Side chains at the interface of a minibinder and a probable chorismate pyruvate-lyase

An arginine stands on a sheet of our target, a probable chorismate pyruvate-lyase, with its charge beside a stretch of leucines and phenylalanines. Against this surface we place a helical minibinder of 66 residues. The structures, and whether each change helps or hurts binding, are computed rather than measured.

The target: MITFPVSLSADWQCASLFSDLSSAEQEWLFEPHSLTAKLKSRSQCFSVKVLSEQEFELSAEQQQLLGCTQTTALNREVLLLCDNKPVVYAQSWLPASVNAANNKLHNMGERPLGDVIFQDPQLTRTDIEIARFNTQHSLQQLVAQLKLPSQSLLGRRSLFSLKDYKFLVCEVFLPGAYLY

The starting binder: MSKKFMDMLSEETLGVYLIFFAMQDGMDLEEAREFVEEKKEEYKKMGVNLNLTFEEILKIVKSNNQ

Structure prediction before any mutation:
């Protein structure tokens, strides 16, 4: 029924062009750190459901956003659930990186334990773009399969950085998410 | 993740991707360690070796700011 990757084709615009956002919309759309950590802190039960994890070709636009020449990427599509309710659909693109020419000597000097990394996520998010998805968008097929009401949706698209690696991450807030 | 795609990645890149998945999934340190070890075994069965330890992968990901 659902075909992957779910299309997020939309009029993605720089966050600065959205001047009429509510306080709640600003809080969630402009979260500079991990959205997962924020959701987990606001719920009693948090979980993730992986919908798809497949390799696809990057579009020219995606390659330009990522600044990469690679055409193949891992696409990971998940639902983030708060108290057993899906509130975010996330789609991540992880290219076959040309930055793979790292050496193992960096790994031999220290043995850090990363409690801080996992308790206080160090992911940075840059170049946030926002889009609206009307009720006629093909994404609404996912919303219907989840048995959620049809409504206009807000999404964000940004680059996540982890060390020298960049990932393209899109997040769509589903009906019932806090920002609505 | 297919063997063909993983063969295009260095061990470091593959390890970084696993840390990203663990973080995206909201795992704590011990959950992430288990997840990475499970994936290493799964990939080994597919003919892909990831010889870096969980601690070595964390060193790759660590930023200067904690």
């Amino acid at each position: 029924m659902i075909t992957f990757p779910v299309s997020l084709s939309a009029d993605w615009q720089c966050a600065s062009l959205f001047s009429d956002l509510s306080s709640a919309e600003q809080e969630w759309l402009f979260e500079p750190h991990s959205l997962t950590a924020k959701l987990k802190s606001r719920s009693q039960c948090f979980s993730v459901k992986v919908l798809s994890e497949q390799e696809f070709e990057l579009s020219a636009e995606q390659q330009q956003l990522l600044g990469c020449t690679q055409t193949t990427a891992l696409n990971r599509e998940v639902l983030l659930l708060c108290d057993n309710k899906p509130v975010v659909y996330a789609q991540s693109w992880l290219p076959a990186s040309v930055n793979a020419a790292n050496n193992k000597l960096h790994n031999m000097g220290e043995r850090p334990l990363g409690d801080v990394i996992f308790q206080d996520p160090q992911l940075t998010r840059t170049d946030i773009e926002i889009a609206r998805f009307n009720t006629q968008h093909s994404l609404q097929q996912l919303v219907a399969q989840l048995k959620l009401p049809s409504q206009s949706l807000l999404g964000r698209r940004s680059l996540f950085s982890l060390k020298d690696y960049k990932f393209l991450v899109c997040e769509v807030f589903l009906p019932g998410a806090y920002l609505y | 993740m297919s063997k063909k795609f993983m063969d295009m990645l260095s061990e470091e890149t593959l390890g970084v991707y696993l840390i990203f998945f663990a973080m995206q999934d909201g795992m704590d340190l011990e959950e992430a360690r288990e997840f990475v070890e499970e994936k290493k075994e799964e990939y080994k069965k597919m003919g892909v070796n990831l010889n870096l330890t969980f601690e070595e992968i964390l060193k790759i990901v660590k930023s200067n700011n904690q």

The binder's second helix lays Tyr17, Phe20 and Phe21 on the sheet, while its Asp25 pairs with that arginine, target Arg76. Each trial alters the working design, meaning the best binder so far, and is compared with it.

We begin with lysine 62 to arginine and asparagine 64 to serine. Lys62, in the fourth helix, grazes target Ile117, and Asn64 has no settled partner. Predicted binding is much stronger, so we keep both. The binder shifts, and Arg62 hydrogen-bonds to the backbone of target Phe118 and rests on Gln119. Arginine's reach may help, but we cannot divide the credit between the substitutions.

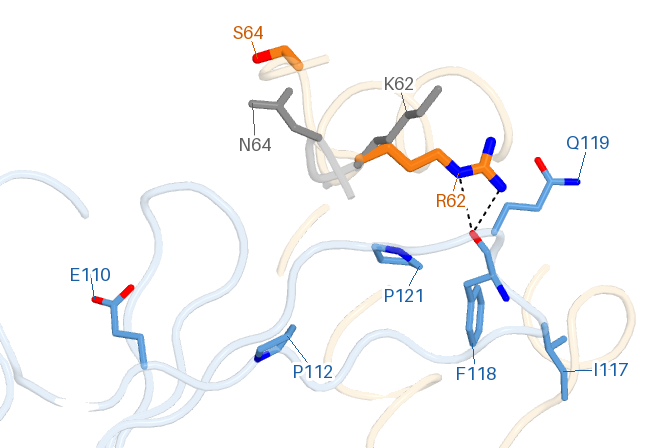
Lysine 62 to arginine and asparagine 64 to serine, with old side chains gray, new ones orange, and target residues including Ile117, Phe118 and Gln119 blue. In every panel, a dashed line is a polar contact in that particular model; some don't hold up in repeat predictions, and the text doesn't count them.

Next come tyrosine 17 to phenylalanine and leucine 29 to histidine. Tyr17 lies on target Leu94 and Phe167 and hydrogen-bonds to the Pro95 backbone; Leu29, in the third helix, brushes target Ile117 and Phe118. The modelled interface improves, and both are carried forward. Phe17 gives up the hydrogen bond and adds target Leu74, suggesting that this greasy patch suits a plain ring, though histidine may contribute.

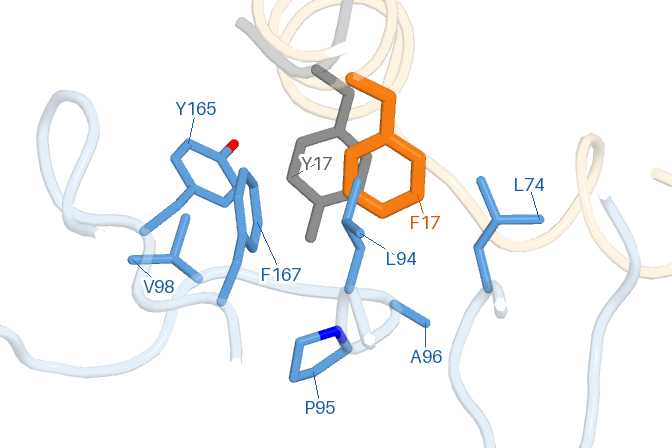
Tyrosine 17 to phenylalanine, among target Leu74, Leu94, Pro95 and Phe167.

Now we change histidine 29 to tyrosine, where the histidine only skims target Ile117 and Phe118. The prediction is about level, so His29 stays. Tyrosine hardly reaches Ile117, and probably neither ring contributes much.

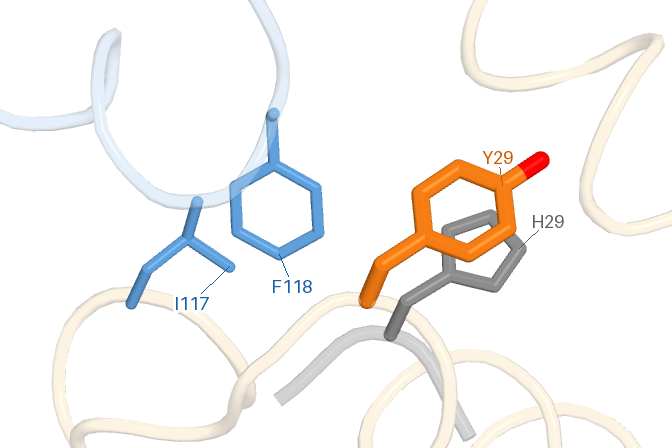
Histidine 29 to tyrosine, near target Ile117 and Phe118.

The fourth trial pairs phenylalanine 5 to histidine with phenylalanine 17 to valine. Phe5, in the first helix, covers target Glu55, Thr72, Ala73, Leu74 and Ala96; Phe17 spans target Leu74, Leu94 and Phe167. The predicted loss is large. His5 lets go of Thr72 and Ala73, Val17 holds only Leu94, and the binder moves. Both replacements are smaller and likely leave the sheet poorly covered.

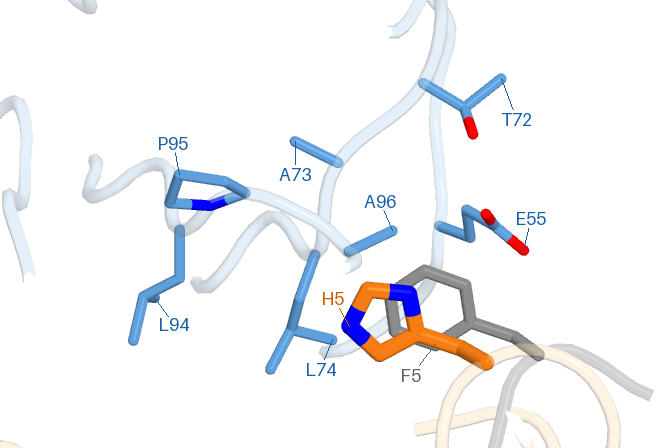
Phenylalanine 5 to histidine, beside target Glu55, Thr72, Leu74 and Ala96.

Consider phenylalanine 17 to tyrosine with histidine 29 to aspartate, again changing the ring on target Leu74, Leu94 and Phe167 and the light contact with Ile117 and Phe118. Predicted binding is weaker. Tyr17 regains its bond to target Pro95 but loses Leu74, while Asp29 meets target Pro112 and hydrogen-bonds to the Leu113 backbone. This fits a preference for phenylalanine, although partly burying aspartate could also be costly.

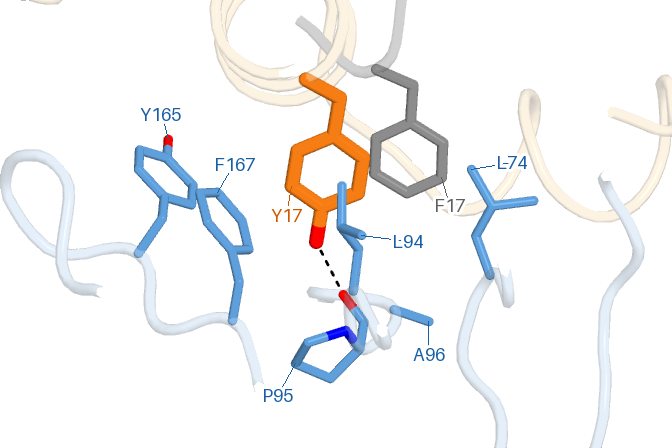
Phenylalanine 17 to tyrosine, with target Leu74, Leu94, Pro95 and Phe167.

Phenylalanine 54 to tryptophan enlarges a fourth-helix residue that has no lasting contact with the target. Expected affinity is essentially unchanged, and we keep phenylalanine. Trp54 does reach target Phe118, but elsewhere binder Glu12 loses its hydrogen bond to target Tyr165, so gains and losses may cancel.

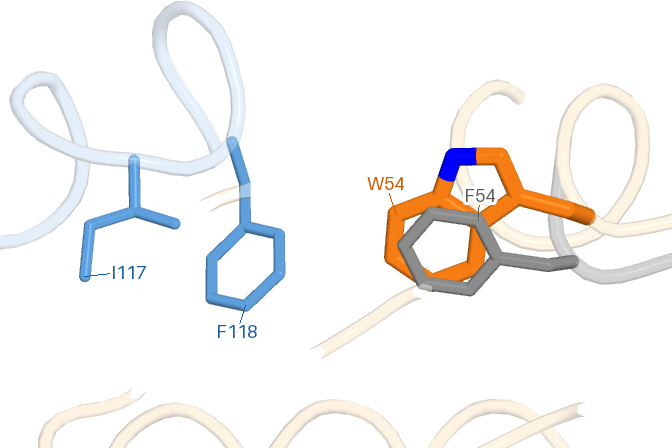
Phenylalanine 54 to tryptophan, near target Ile117 and Phe118.

We turn to phenylalanine 5 to serine and histidine 29 to arginine. Phe5 sits in the patch around target Leu74 and Ala96, and His29 at the fringe of target Ile117 and Phe118. This variant is far inferior by the score. Arg29 leans on Ile117, but Ser5 offers only a hydrogen bond to target Glu55, and binder Ser2 loses its bonds there. The missing ring is the likelier cause.

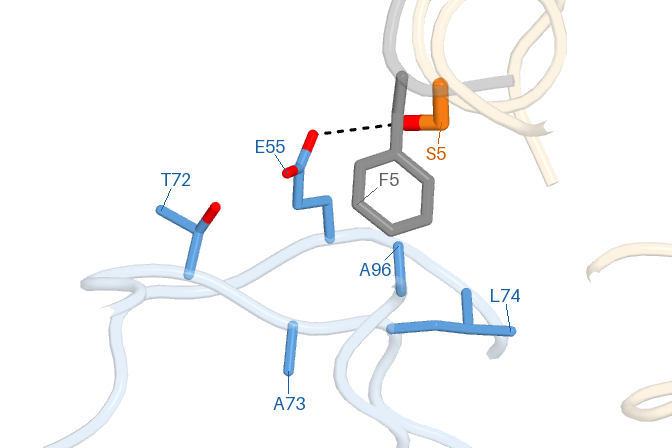
Phenylalanine 5 to serine, with target Glu55, Leu74 and Ala96.

The eighth trial combines phenylalanine 21 to glutamine and methionine 27 to isoleucine. Phe21 presses on target Glu53, Leu74 and Arg76, while Met27, in a loop, grazes target Ile117. The modelled interface deteriorates sharply. Gln21 retains only Arg76, Ile27 finds no partner, and the binder shifts, its Gln24 losing a hydrogen bond to Arg76. Plausibly, a flexible amide cannot replace a broad ring against leucine and arginine.

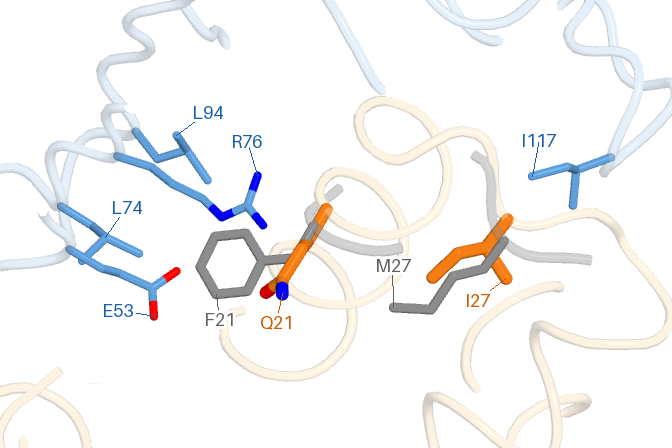
Phenylalanine 21 to glutamine and methionine 27 to isoleucine, with target Glu53, Leu74, Arg76 and Ile117.

At the binder's ends, we try methionine 1 to arginine and asparagine 65 to aspartate. Met1 touches target Leu74 and pairs backbone to backbone with Glu53; Asn65 brushes target Lys163 and Asp164. Together they are expected to reduce affinity. Arg1 merely skims target Glu55, binder Ser2 loses its bonds to that glutamate, and Asp65 holds nothing steadily. Perhaps methionine's hydrophobic contact helps pin down the start of the chain.

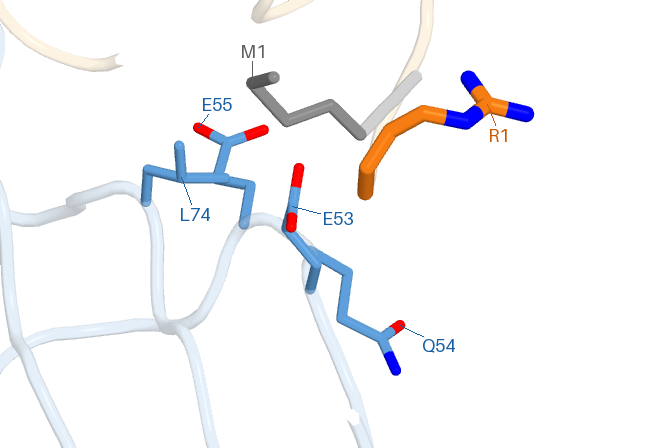
Methionine 1 to arginine, beside target Glu53, Glu55 and Leu74.

Methionine 23 to asparagine alters a second-helix residue lying against target Val116, Ile117 and Pro121. Predicted binding hardly moves, and Met23 remains. Asn23 keeps only Ile117, which suggests that the other contacts with this loop are worth little.

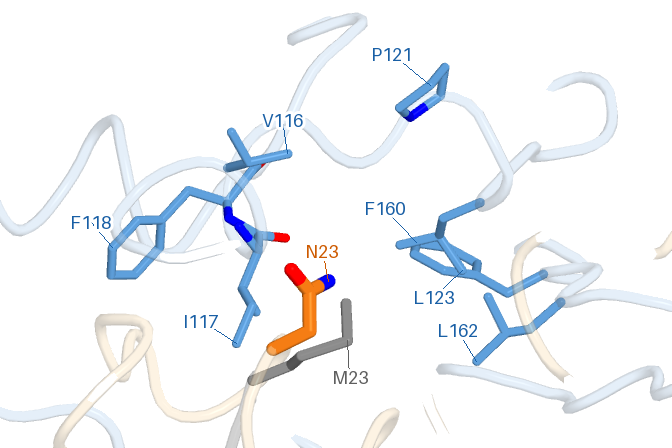
Methionine 23 to asparagine, with target Val116, Ile117 and Pro121.

Now take arginine 62 to leucine with asparagine 65 to glutamine. In the working design, Arg62 only just meets target Phe118 and Gln122, and Asn65 is similarly loose against target Lys163 and Asp164. We get a predicted loss. Leu62 settles onto target Leu113 and Ile117, while Gln65 has no steady partner. The contacts do not readily explain this result.

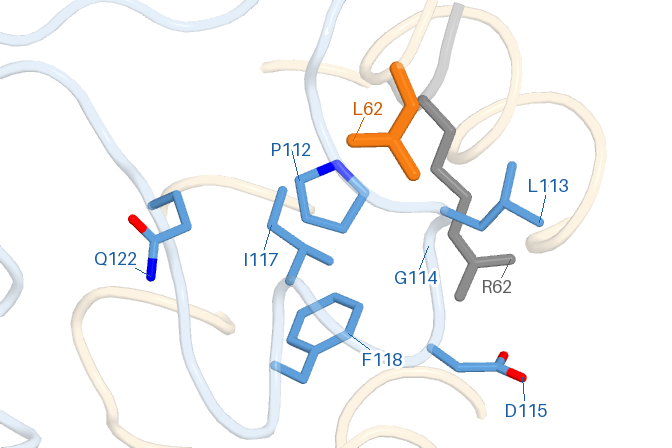
Arginine 62 to leucine, near target Leu113, Ile117, Phe118 and Gln122.

The twelfth trial brings phenylalanine 17 to leucine and isoleucine 60 to glutamate. Phe17 bridges target Leu74, Leu94 and Phe167; Ile60, in the fourth helix, rests on target Lys163. Predicted binding is much weaker. Leu17, like valine earlier, reaches only Leu94. Glu60 forms a salt bridge with target Lys163 and a hydrogen bond with Tyr165, but binder Glu12 loses those same interactions. We seem to have surrendered packing while merely exchanging polar partners.

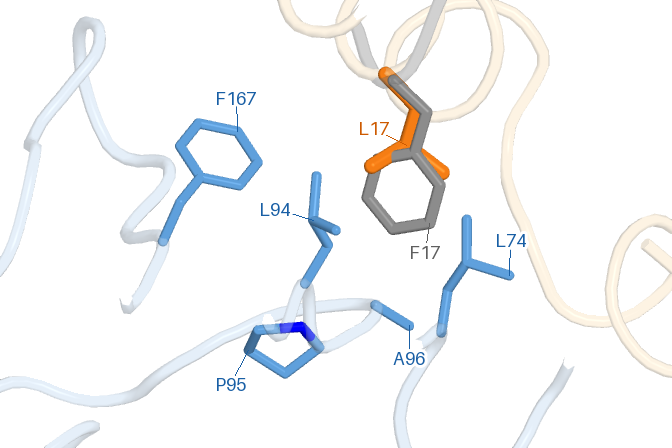
Phenylalanine 17 to leucine, among target Leu74, Leu94 and Phe167.

Aspartate 28 to valine removes a charge from a binder loop that brushes target Ile117 and Phe118. By the score it is roughly a tie, so Asp28 stays. Valine scarcely meets Ile117, probably burying too little surface to matter.

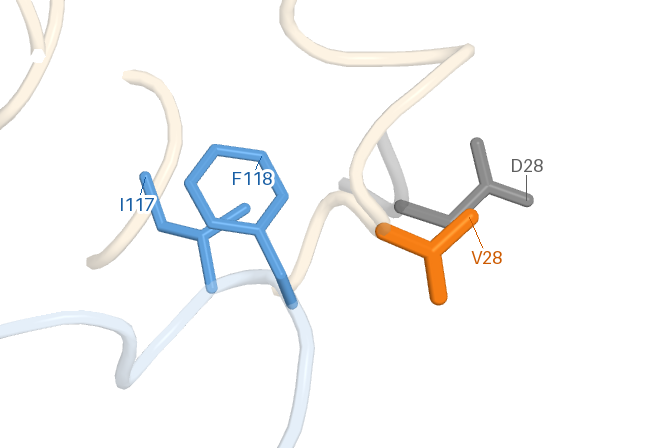
Aspartate 28 to valine, near target Ile117 and Phe118.

Serine 64 to aspartate adds a charge where the binder's tail now touches target Lys163. The modelled interface fares about the same, and we retain serine. You might expect a salt bridge, but Asp64 makes no stable contact, perhaps because the tail is mobile.

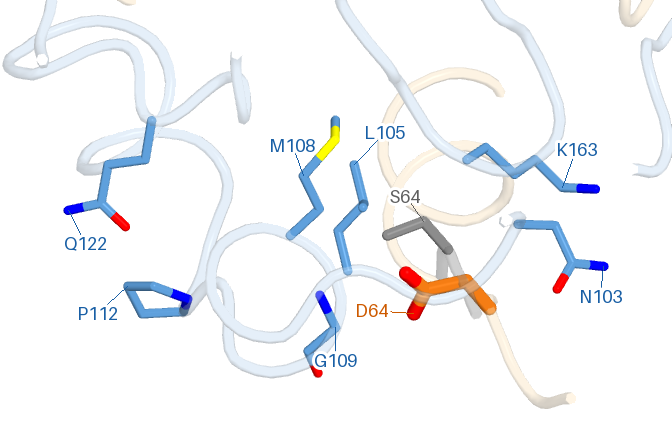
Serine 64 to aspartate, with target Pro112, Gln122 and Lys163.

Then we have glutamine 24 to methionine, in the second helix. The Gln24 side chain hydrogen-bonds to target Arg76 and Ser92, and its backbone to Thr36. The substitution is expected to enhance affinity, and it joins the working design. Met24 keeps the backbone bond and nestles against target Phe160 and Val169, while binder Phe20 gains target Leu162. Burying an amide means stripping away its water, so hydrophobic packing here apparently repays more than the lost hydrogen bonds did.

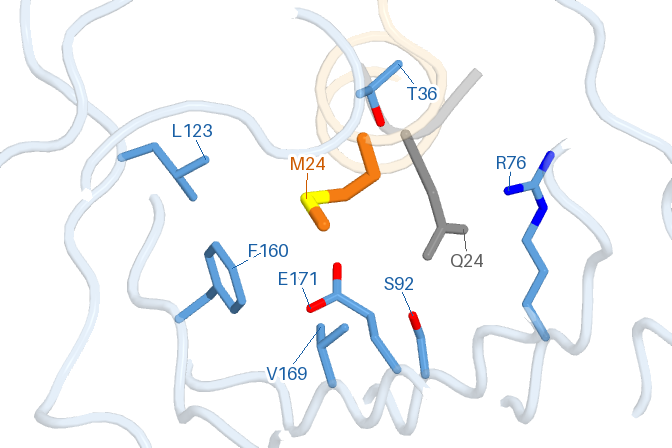
Glutamine 24 to methionine, among target Thr36, Arg76, Ser92, Phe160 and Val169.

On the same helix, we try valine 16 to phenylalanine and isoleucine 19 to valine. Val16 fits against target Leu162, Tyr165 and Phe167, whereas Ile19 only grazes Leu162. The outcome is a large predicted loss. Phe16 keeps just Leu162, Val19 skims target Ile117, and the binder shifts, parting its Thr13 from Tyr165. The ring is probably too bulky, though the substitutions are not tested separately.

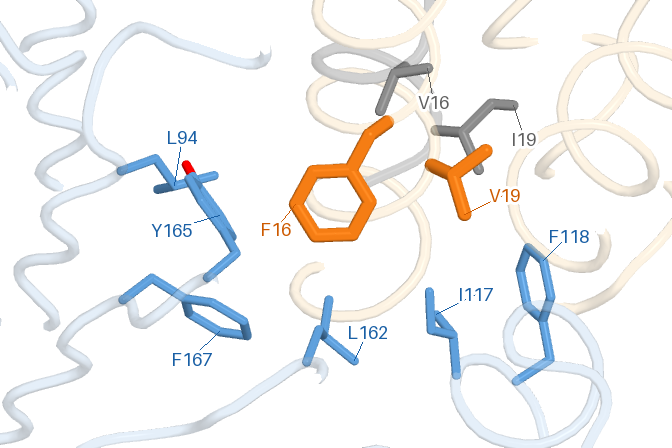
Valine 16 to phenylalanine and isoleucine 19 to valine, with target Ile117, Leu162, Tyr165 and Phe167.

The best design is therefore that of the fifteenth trial, far superior to the start by the score and with a confidently modelled interface. It carries tyrosine 17 to phenylalanine, glutamine 24 to methionine, leucine 29 to histidine, lysine 62 to arginine and asparagine 64 to serine.

Its sequence: MSKKFMDMLSEETLGVFLIFFAMMDGMDHEEAREFVEEKKEEYKKMGVNLNLTFEEILKIVRSSNQ

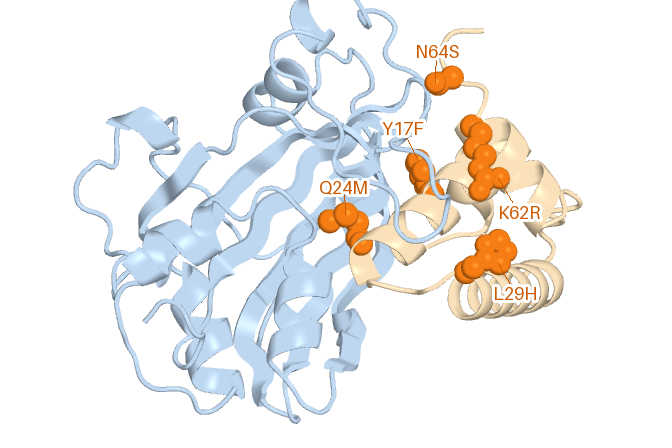
The final complex, with the target pale blue, the binder pale orange and side chains that differ from the start as orange spheres.

So what does this target want? The predictions favor phenylalanines at binder positions 5, 17 and 21, gathered around target Leu74, a compact valine at 16, and arginine at 62, although all this evidence comes from paired substitutions. The one isolated gain is methionine at 24, against target Phe160 and Val169. Binder Phe20 and the salt bridge from Asp25 to target Arg76 look central too, but are never varied.

Binder positions 23, 28, 29, 54 and 64 each tolerate a single substitution without predicted benefit. What the predictions discourage is trading the rings on the sheet for smaller or polar side chains, crowding position 16, or loosening the binder's first residues from target Glu53 and Glu55.